The target is glyoxalase from Saprospirales.

Target sequence: MSDSRTPQLLHLRPPVPVVLSDGMSEAERFQNTTLRPILKFQNDLLVAVFRQYIRQHKNVFASLSRAKKEAYIDHALRQDIPFRNGLIGTIVGHFTTEEYGRYLEQENELRRRIVDLLARRLKDQILNTGY

Starting minibinder: EEEDEGLSEEEIEERLAKISEKQAKAAKEGNIDEFYKLAKQYAKLSRRLGLDDIEVAFWFALLQMNDRGEIDLSKIDLEEAMRRFRRAIREEQ

Co-folded model of the target and the binder:
């Protein structure tokens, strides 16, 4: 199936240091070649969206210990289903239609990987570089 | 509680949503004991999703009810609510 967006979508993706191996699962390969570059490209938007989420929820985040801030990010991505699905959409929206087909073949596994990568990225970007 | 074993993540999320609905009803009815009993159930089940911080789980349960318009967090003494939750957890046998 053709996708007129493919050249532009691939061009947007920054380089990401990845190590591929023959023993790597298809899901791990998709994660390293597709998900990680898109997450890096979307980084500033993801941070902005999370900062607005914090503001909409009484700014409680700022008063939490580091351990509880990490838990907050995990809980937002796992307990707040509309928020989680919105963030997943910002990643999936950057798939080519070929990539979306591959995603559907392993959708449950790849959704879990997207959520895990989002959580790790937000923890790194929010807690290590200043919130 | 024993009936929760073997559940998929989707089934756990559905059960958490049902507990949240019951919490909102207890809050509306002023049933304080039932509210905190349900808060313990919510936090305990949340661990099945890897959400081990029960105080943050309690906070997010309140946030979700507030987002749905079922409670108003600006009118709730959050420190007192957390103290009641901690007490309810400590009284667990």

All structures and shifts in binding described here are predictions, not measurements.

Relative to the starting design, L51A greatly weakens the predicted association with the target. L51 sits in a binder loop and rests against target D74, H75, R78 and Q79. With alanine there, the binder has no reliable placement on the target. A methyl group probably cannot cover the surface that leucine buries, so L51 stays.

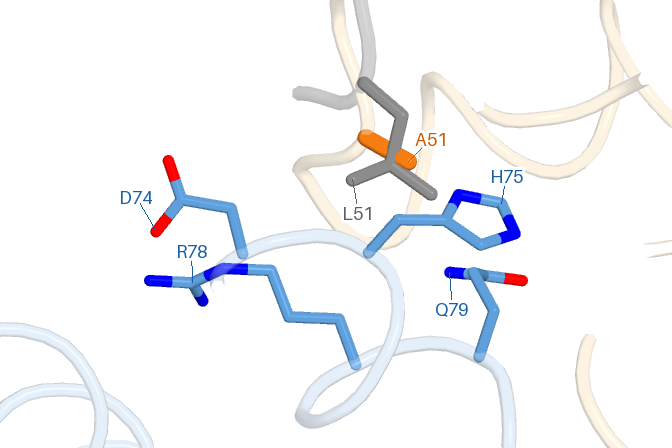
L51A is shown with the old side chain in gray, the new one in orange, and target D74, H75, R78 and Q79 in blue. These views use one predicted model apiece and draw its polar contacts as dashes; a bond that most other predictions lack is treated as absent in the text.

The computed outcome of E13D is essentially no change in engagement. In the binder's first helix, E13 forms a salt bridge with target R84 and leans on I81, whereas the shorter aspartate only grazes target R78. This suggests that the salt bridge contributes little. With nothing gained, the design keeps E13.

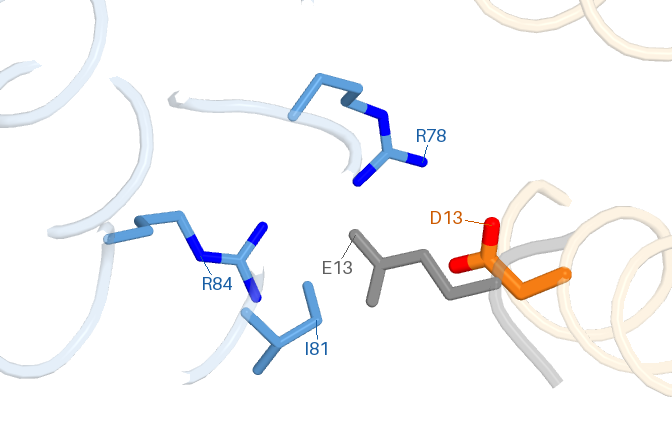
E13D is shown beside target R78, I81 and R84.

Introducing Q64Y is expected to lower binding sharply. Q64, in the binder's third helix, lies against target Q79 and hydrogen-bonds to its backbone. The tyrosine variant finds no convincing bound arrangement, perhaps because the rigid ring is too large for this spot, and it is dropped.

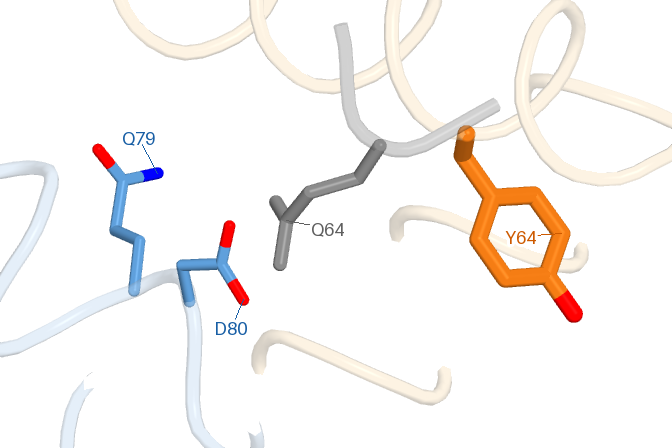
Q64Y is laid onto the earlier design's pose, near target Q79 and D80.

Compared with the starting design, S46N strengthens the predicted association. The serine, in the binder's second helix, has no consistent contact with the target, while asparagine reaches target H75. Binder W59 also picks up a contact with target L64. The somewhat longer side chain seems to bring an idle position into the interface. N46 is carried forward in the best design so far.

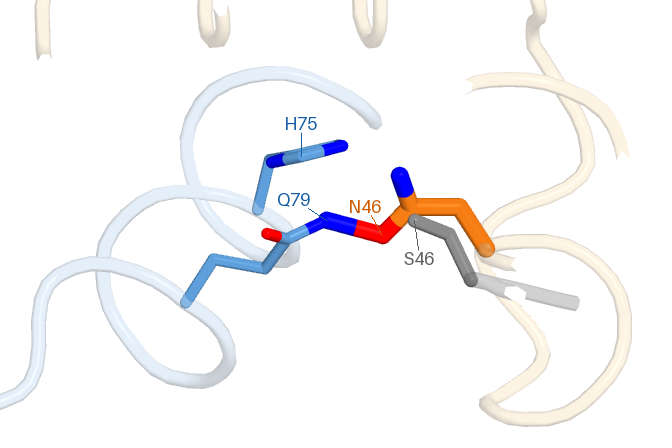
S46N is shown with target H75 and Q79.

For W59E, the modelled result is a large loss of engagement. The tryptophan in the binder's third helix lies against target V60, L64 and K68, and with glutamate no dependable complex emerges. A nearby lysine might make an acid look attractive, but valine and leucine offer a carboxylate nothing in return for the water it must shed. The change is discarded.

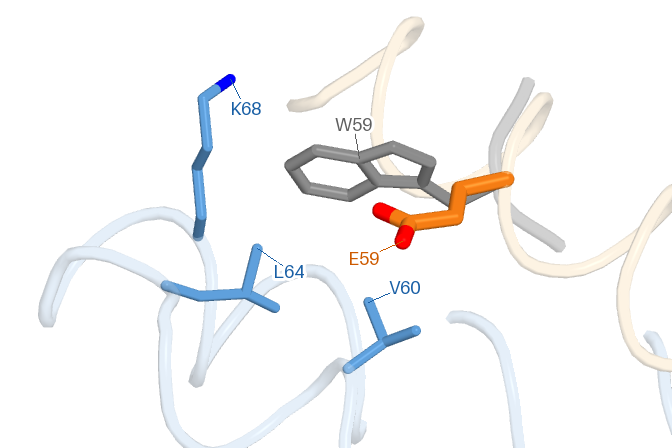
W59E is overlaid on the earlier pose, with target V60, L64 and K68.

Making the change D53N is predicted to cut binding severely. D53, in the loop before the binder's third helix, forms a salt bridge with target K68 and touches A71. Asparagine has almost the same shape but no charge, and the binder's placement becomes uncertain. That points to the charge as the important feature, and D53 stays.

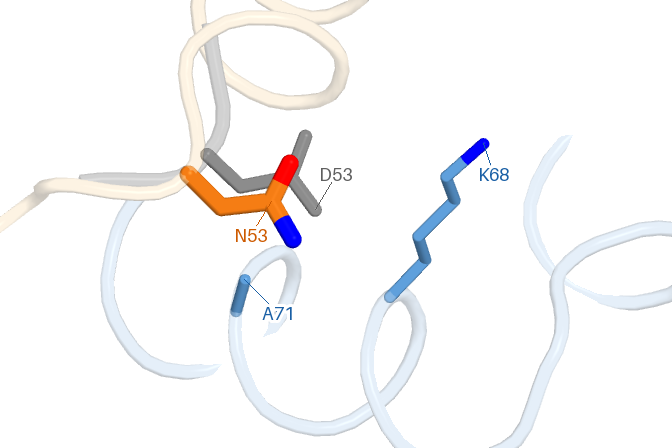
D53N is shown next to target K68 and A71.

Relative to the best design so far, A57S strengthens the computed association. Alanine at this position in the third helix only brushes target H75. Serine hydrogen-bonds to that histidine, with a backbone hydrogen bond as well. A hydroxyl adds a polar partner with very little bulk, which plausibly suits a close approach to the imidazole ring. S57 joins N46 in the design.

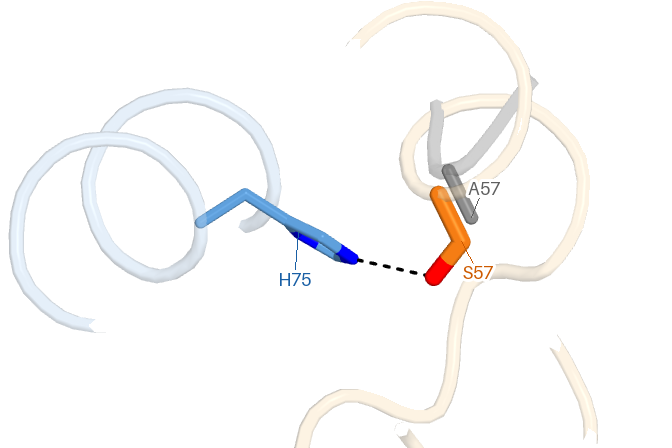
A57S is shown with target H75.

The predicted outcome of F60L is a heavy loss of engagement. F60 projects from the binder's third helix into a patch formed by target Y53, Y72, H75 and A76. Leucine is also hydrophobic, yet it yields no trustworthy bound structure. Its shorter, forked side chain may fit the patch poorly, and it is not adopted.

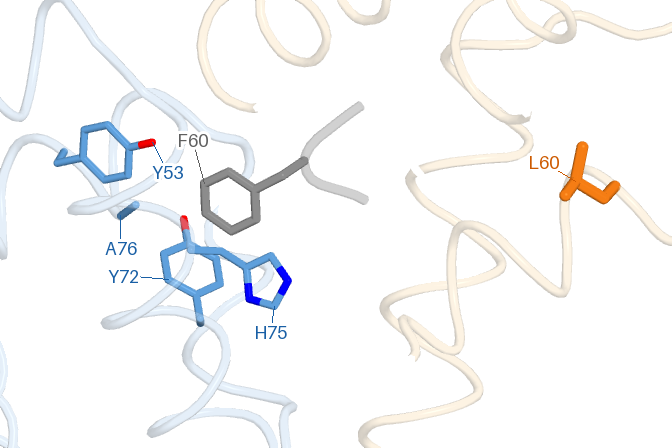
F60L is laid onto the earlier pose, among target Y53, Y72, H75 and A76.

Introducing Q64I is expected to raise binding. Isoleucine still rests on target Q79 but gives up glutamine's hydrogen bond to the backbone. Elsewhere, binder V56 loses contact with target Y72, and binder L73 with target K58. These contacts do not explain the gain, though a compact nonpolar group may be cheaper to bury than an amide. I64 is carried forward.

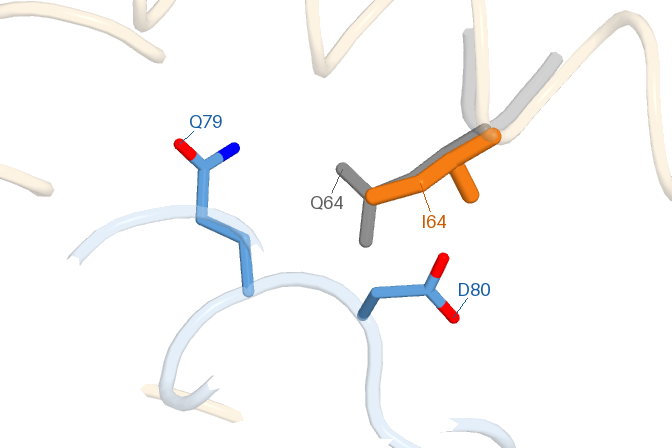
Q64I is shown beside target Q79 and D80.

Against the best design so far, F60E greatly weakens the modelled association. The ring that contacts target Y53, Y72, H75 and A76 gives way to a carboxylate, and the binder no longer has a well-defined position. Burying a charge against this largely aromatic surface is probably too costly. The design keeps phenylalanine at this step.

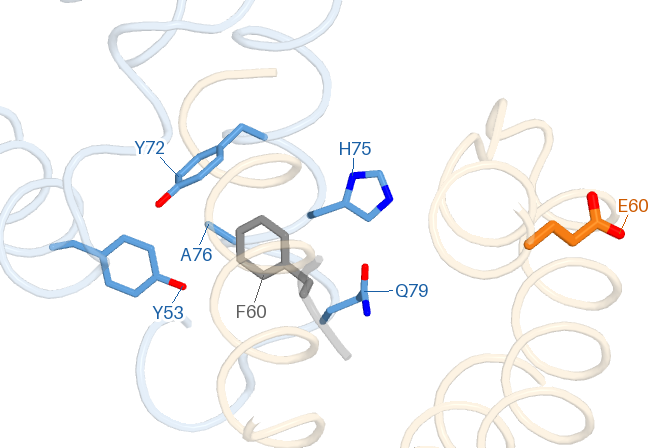
F60E is overlaid on the earlier pose, with target Y53, Y72, H75, A76 and Q79.

The computed effect of W59L on engagement is an improvement. Leucine contacts target V60 and Y72, just as tryptophan does going into this step, and binder D67 now nestles against target H57. The large indole is evidently dispensable. A smaller hydrophobe may cover the same patch while letting the helix settle better. L59 is kept.

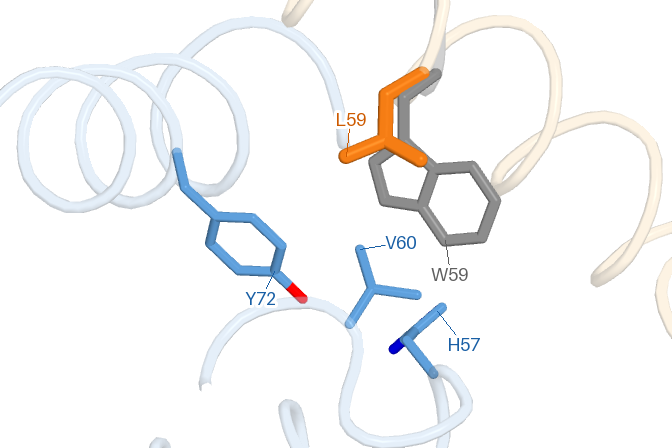
W59L is shown with target H57, V60 and Y72.

Introducing V56N is predicted to lower binding. Valine in the binder's third helix touches target K68, A71 and H75, while asparagine retains only A71 and H75. The surroundings shift too: binder D53 adds contacts with target K68 and H75, and binder S57 gains a backbone hydrogen bond with target Q79. Meanwhile, binder E9 loses its salt bridge to target R78, and binder N46 stops resting on target Q79. A polar amide is likely a poorer match for the target's alanine, and V56 stays.

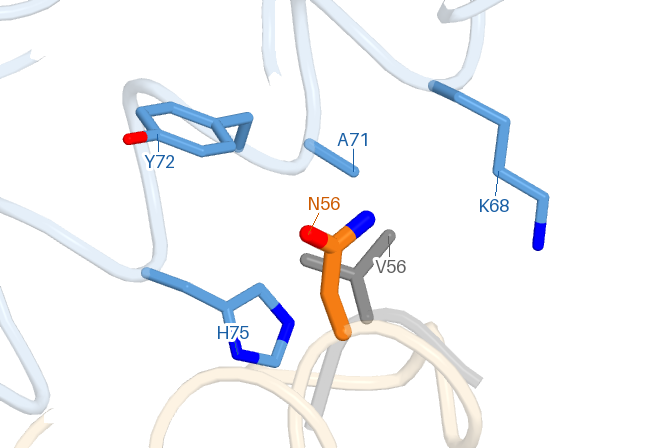
V56N is shown among target K68, A71, Y72 and H75.

Compared with the best design so far, E70V weakens the predicted association. Neither residue at this binder loop position makes lasting contact with the target. Binder S57 and I64 gain contacts with target Q79 and D80, respectively, while binder E13 and N46 lose their packing against target I81 and Q79. The effect appears indirect, and the contacts give no clear cause. E70 is retained.

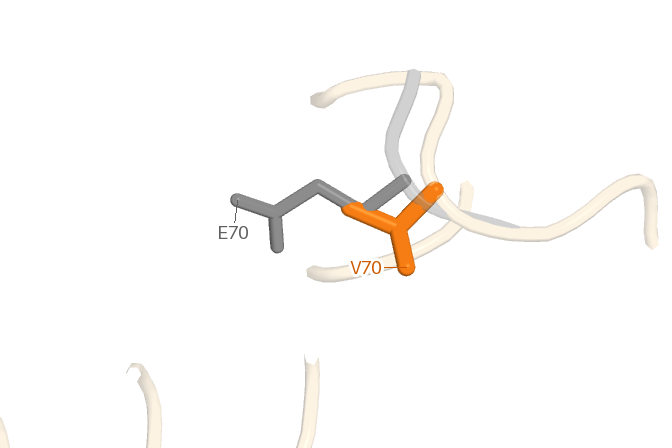
E70V is shown with no target residue close enough to draw.

The modelled outcome of S57F is a large loss of engagement. In the best design so far, S57 makes only glancing contact with target H75 and Q79, which could suggest a gap to fill. With phenylalanine, however, the binder cannot be placed with any certainty. There is probably too little room for a ring, so serine stays.

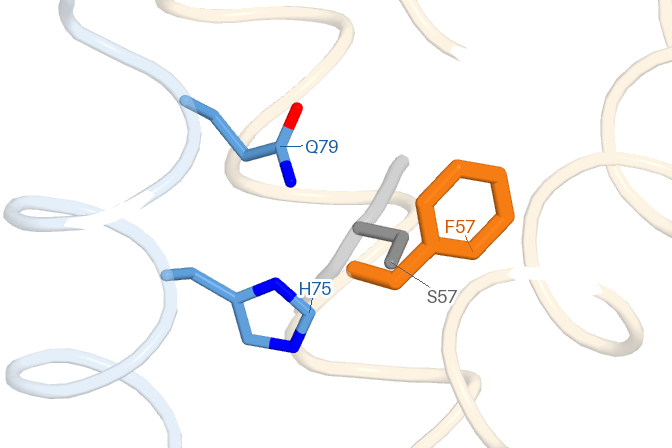
S57F is shown beside target H75 and Q79.

Making the change S57Q is expected to lower binding steeply. Where serine only skims the surface, glutamine presses against target H75 and makes a backbone hydrogen bond with Q79, but binder Y42 loses its own hydrogen bond to target Q79. The longer side chain may disturb the surrounding fit, so added local contact need not mean a better design. The change is dropped.

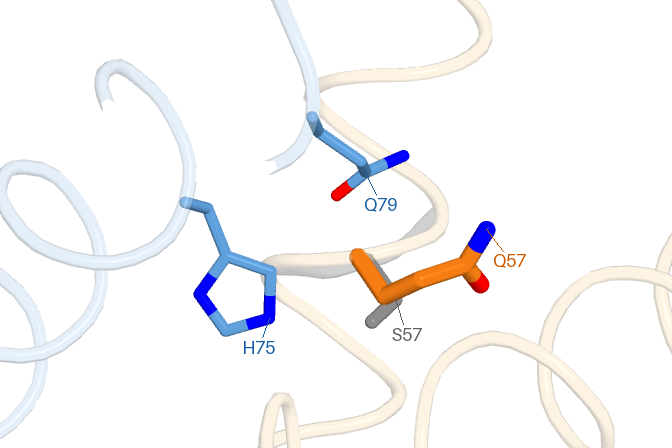
S57Q is shown with target H75 and Q79.

Relative to the best design so far, L59Q greatly weakens the computed association. Leucine covers target V60 and Y72, whereas the similarly sized but polar glutamine gives no credible complex. Taken with W59E, this suggests that the position needs a hydrophobic side chain and that even an uncharged polar one is unwelcome. L59 stays.

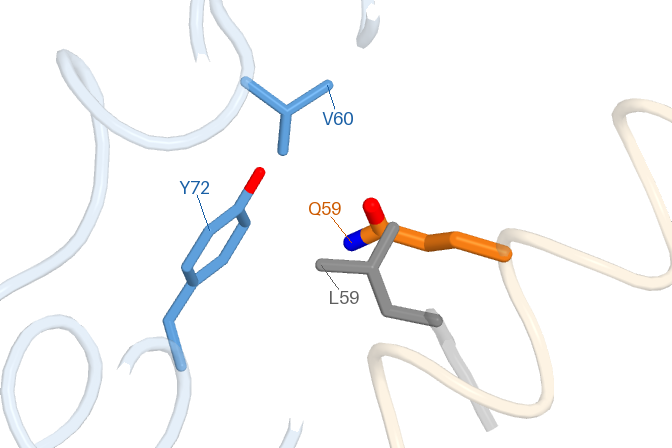
L59Q is laid onto the earlier pose, beside target V60 and Y72.

For F60M, the predicted result is improved engagement. Methionine keeps phenylalanine's contacts with target Y72, H75, A76 and Q79, though not with Y53. Binder D53 now lies against target K68, binder V56 regains target Y72, and binder S57 makes a backbone hydrogen bond with target Q79. In exchange, the binder loses the salt bridge from E9 to target R78, the contact from E13 to target I81, and the hydrogen bond from Y42 to target Q79. Long, unbranched and flexible, methionine may adapt to this patch in a way leucine cannot. M60 is carried forward.

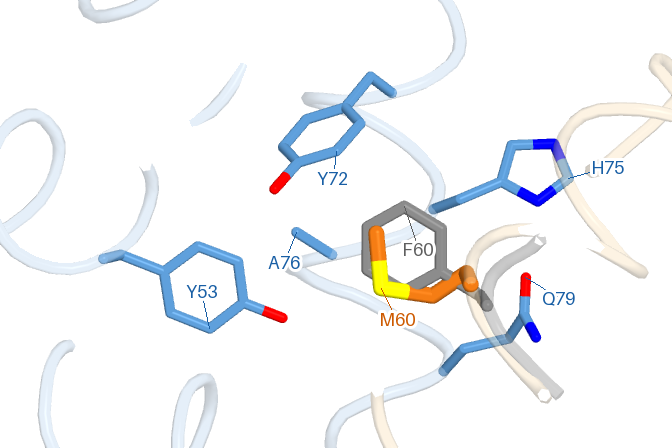
F60M is shown among target Y53, Y72, H75, A76 and Q79.

Introducing S57E is predicted to reduce binding drastically. Serine now has a hydrogen bond to target H75 and a backbone hydrogen bond with Q79, while glutamate leaves the bound arrangement unresolved. Aromatic, neutral polar and charged replacements have all fared badly here, so their larger size is the likeliest shared problem. S57 is retained.

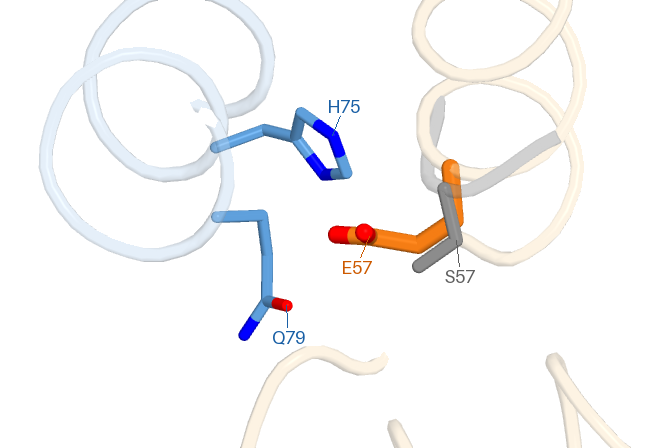
S57E is shown next to target H75 and Q79.

Against the best design so far, D53H greatly weakens the modelled association. Aspartate sits against target K68 and A71 and pairs with the lysine's charge. Histidine is bulkier, cannot supply that negative charge, and produces no reliable placement. As with D53N, loss of the salt bridge is a plausible cause, and D53 stays.

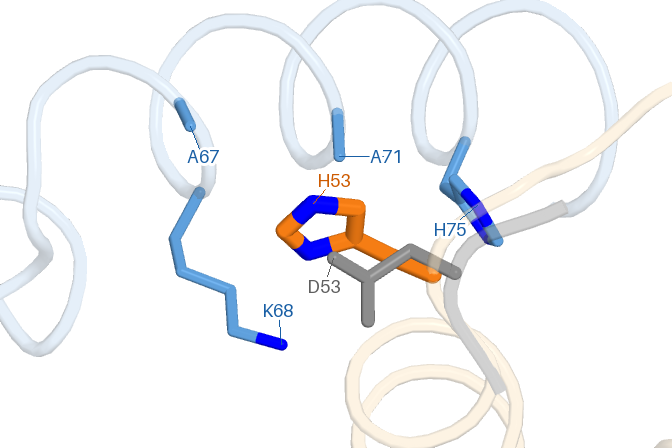
D53H is overlaid on the earlier pose, with target A67, K68, A71 and H75.

The best design overall carries S46N, A57S, W59L, F60M and Q64I. It is predicted to bind far better than the starting design, and its interface is modelled with confidence.

Final sequence: EEEDEGLSEEEIEERLAKISEKQAKAAKEGNIDEFYKLAKQYAKLNRRLGLDDIEVSFLMALLIMNDRGEIDLSKIDLEEAMRRFRRAIREEQ

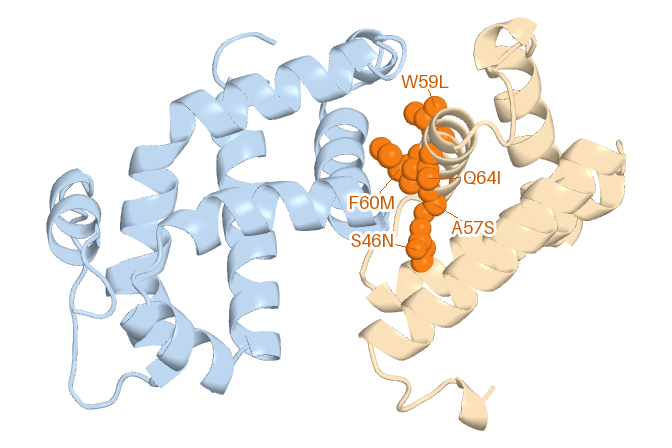
The whole final complex is shown with the target in pale blue, the binder in pale orange, and the side chains that differ from the start as orange spheres.

For this target, the predictions favor a mostly hydrophobic face on the binder's third helix and the loop before it. Binder L51 covers target D74, H75 and R78, and alanine is no substitute. Binder V56 suits target A71, Y72 and H75 better than asparagine does. Position 59, facing target V60, needs a hydrophobe, with leucine preferred to tryptophan. Position 60, against target Y72, H75, A76 and Q79, appears sensitive to shape as well: methionine does best, phenylalanine is workable, and leucine does poorly. At position 64, beside target Q79 and D80, isoleucine is favored over glutamine, and tyrosine is strongly disfavored.

Around that face, the predictions favor compact polar residues on the binder: aspartate at 53 to pair with target K68, serine at 57 to hydrogen-bond with target H75, and asparagine at 46, which ends up hydrogen-bonded to target Q79. The salt bridge from binder E13 seems to matter much less. They argue against removing the charge at 53, putting a large side chain at 57, or placing polar groups at 56, 59 or 60. They also favor glutamate over valine at binder position 70, even though it lies outside the interface.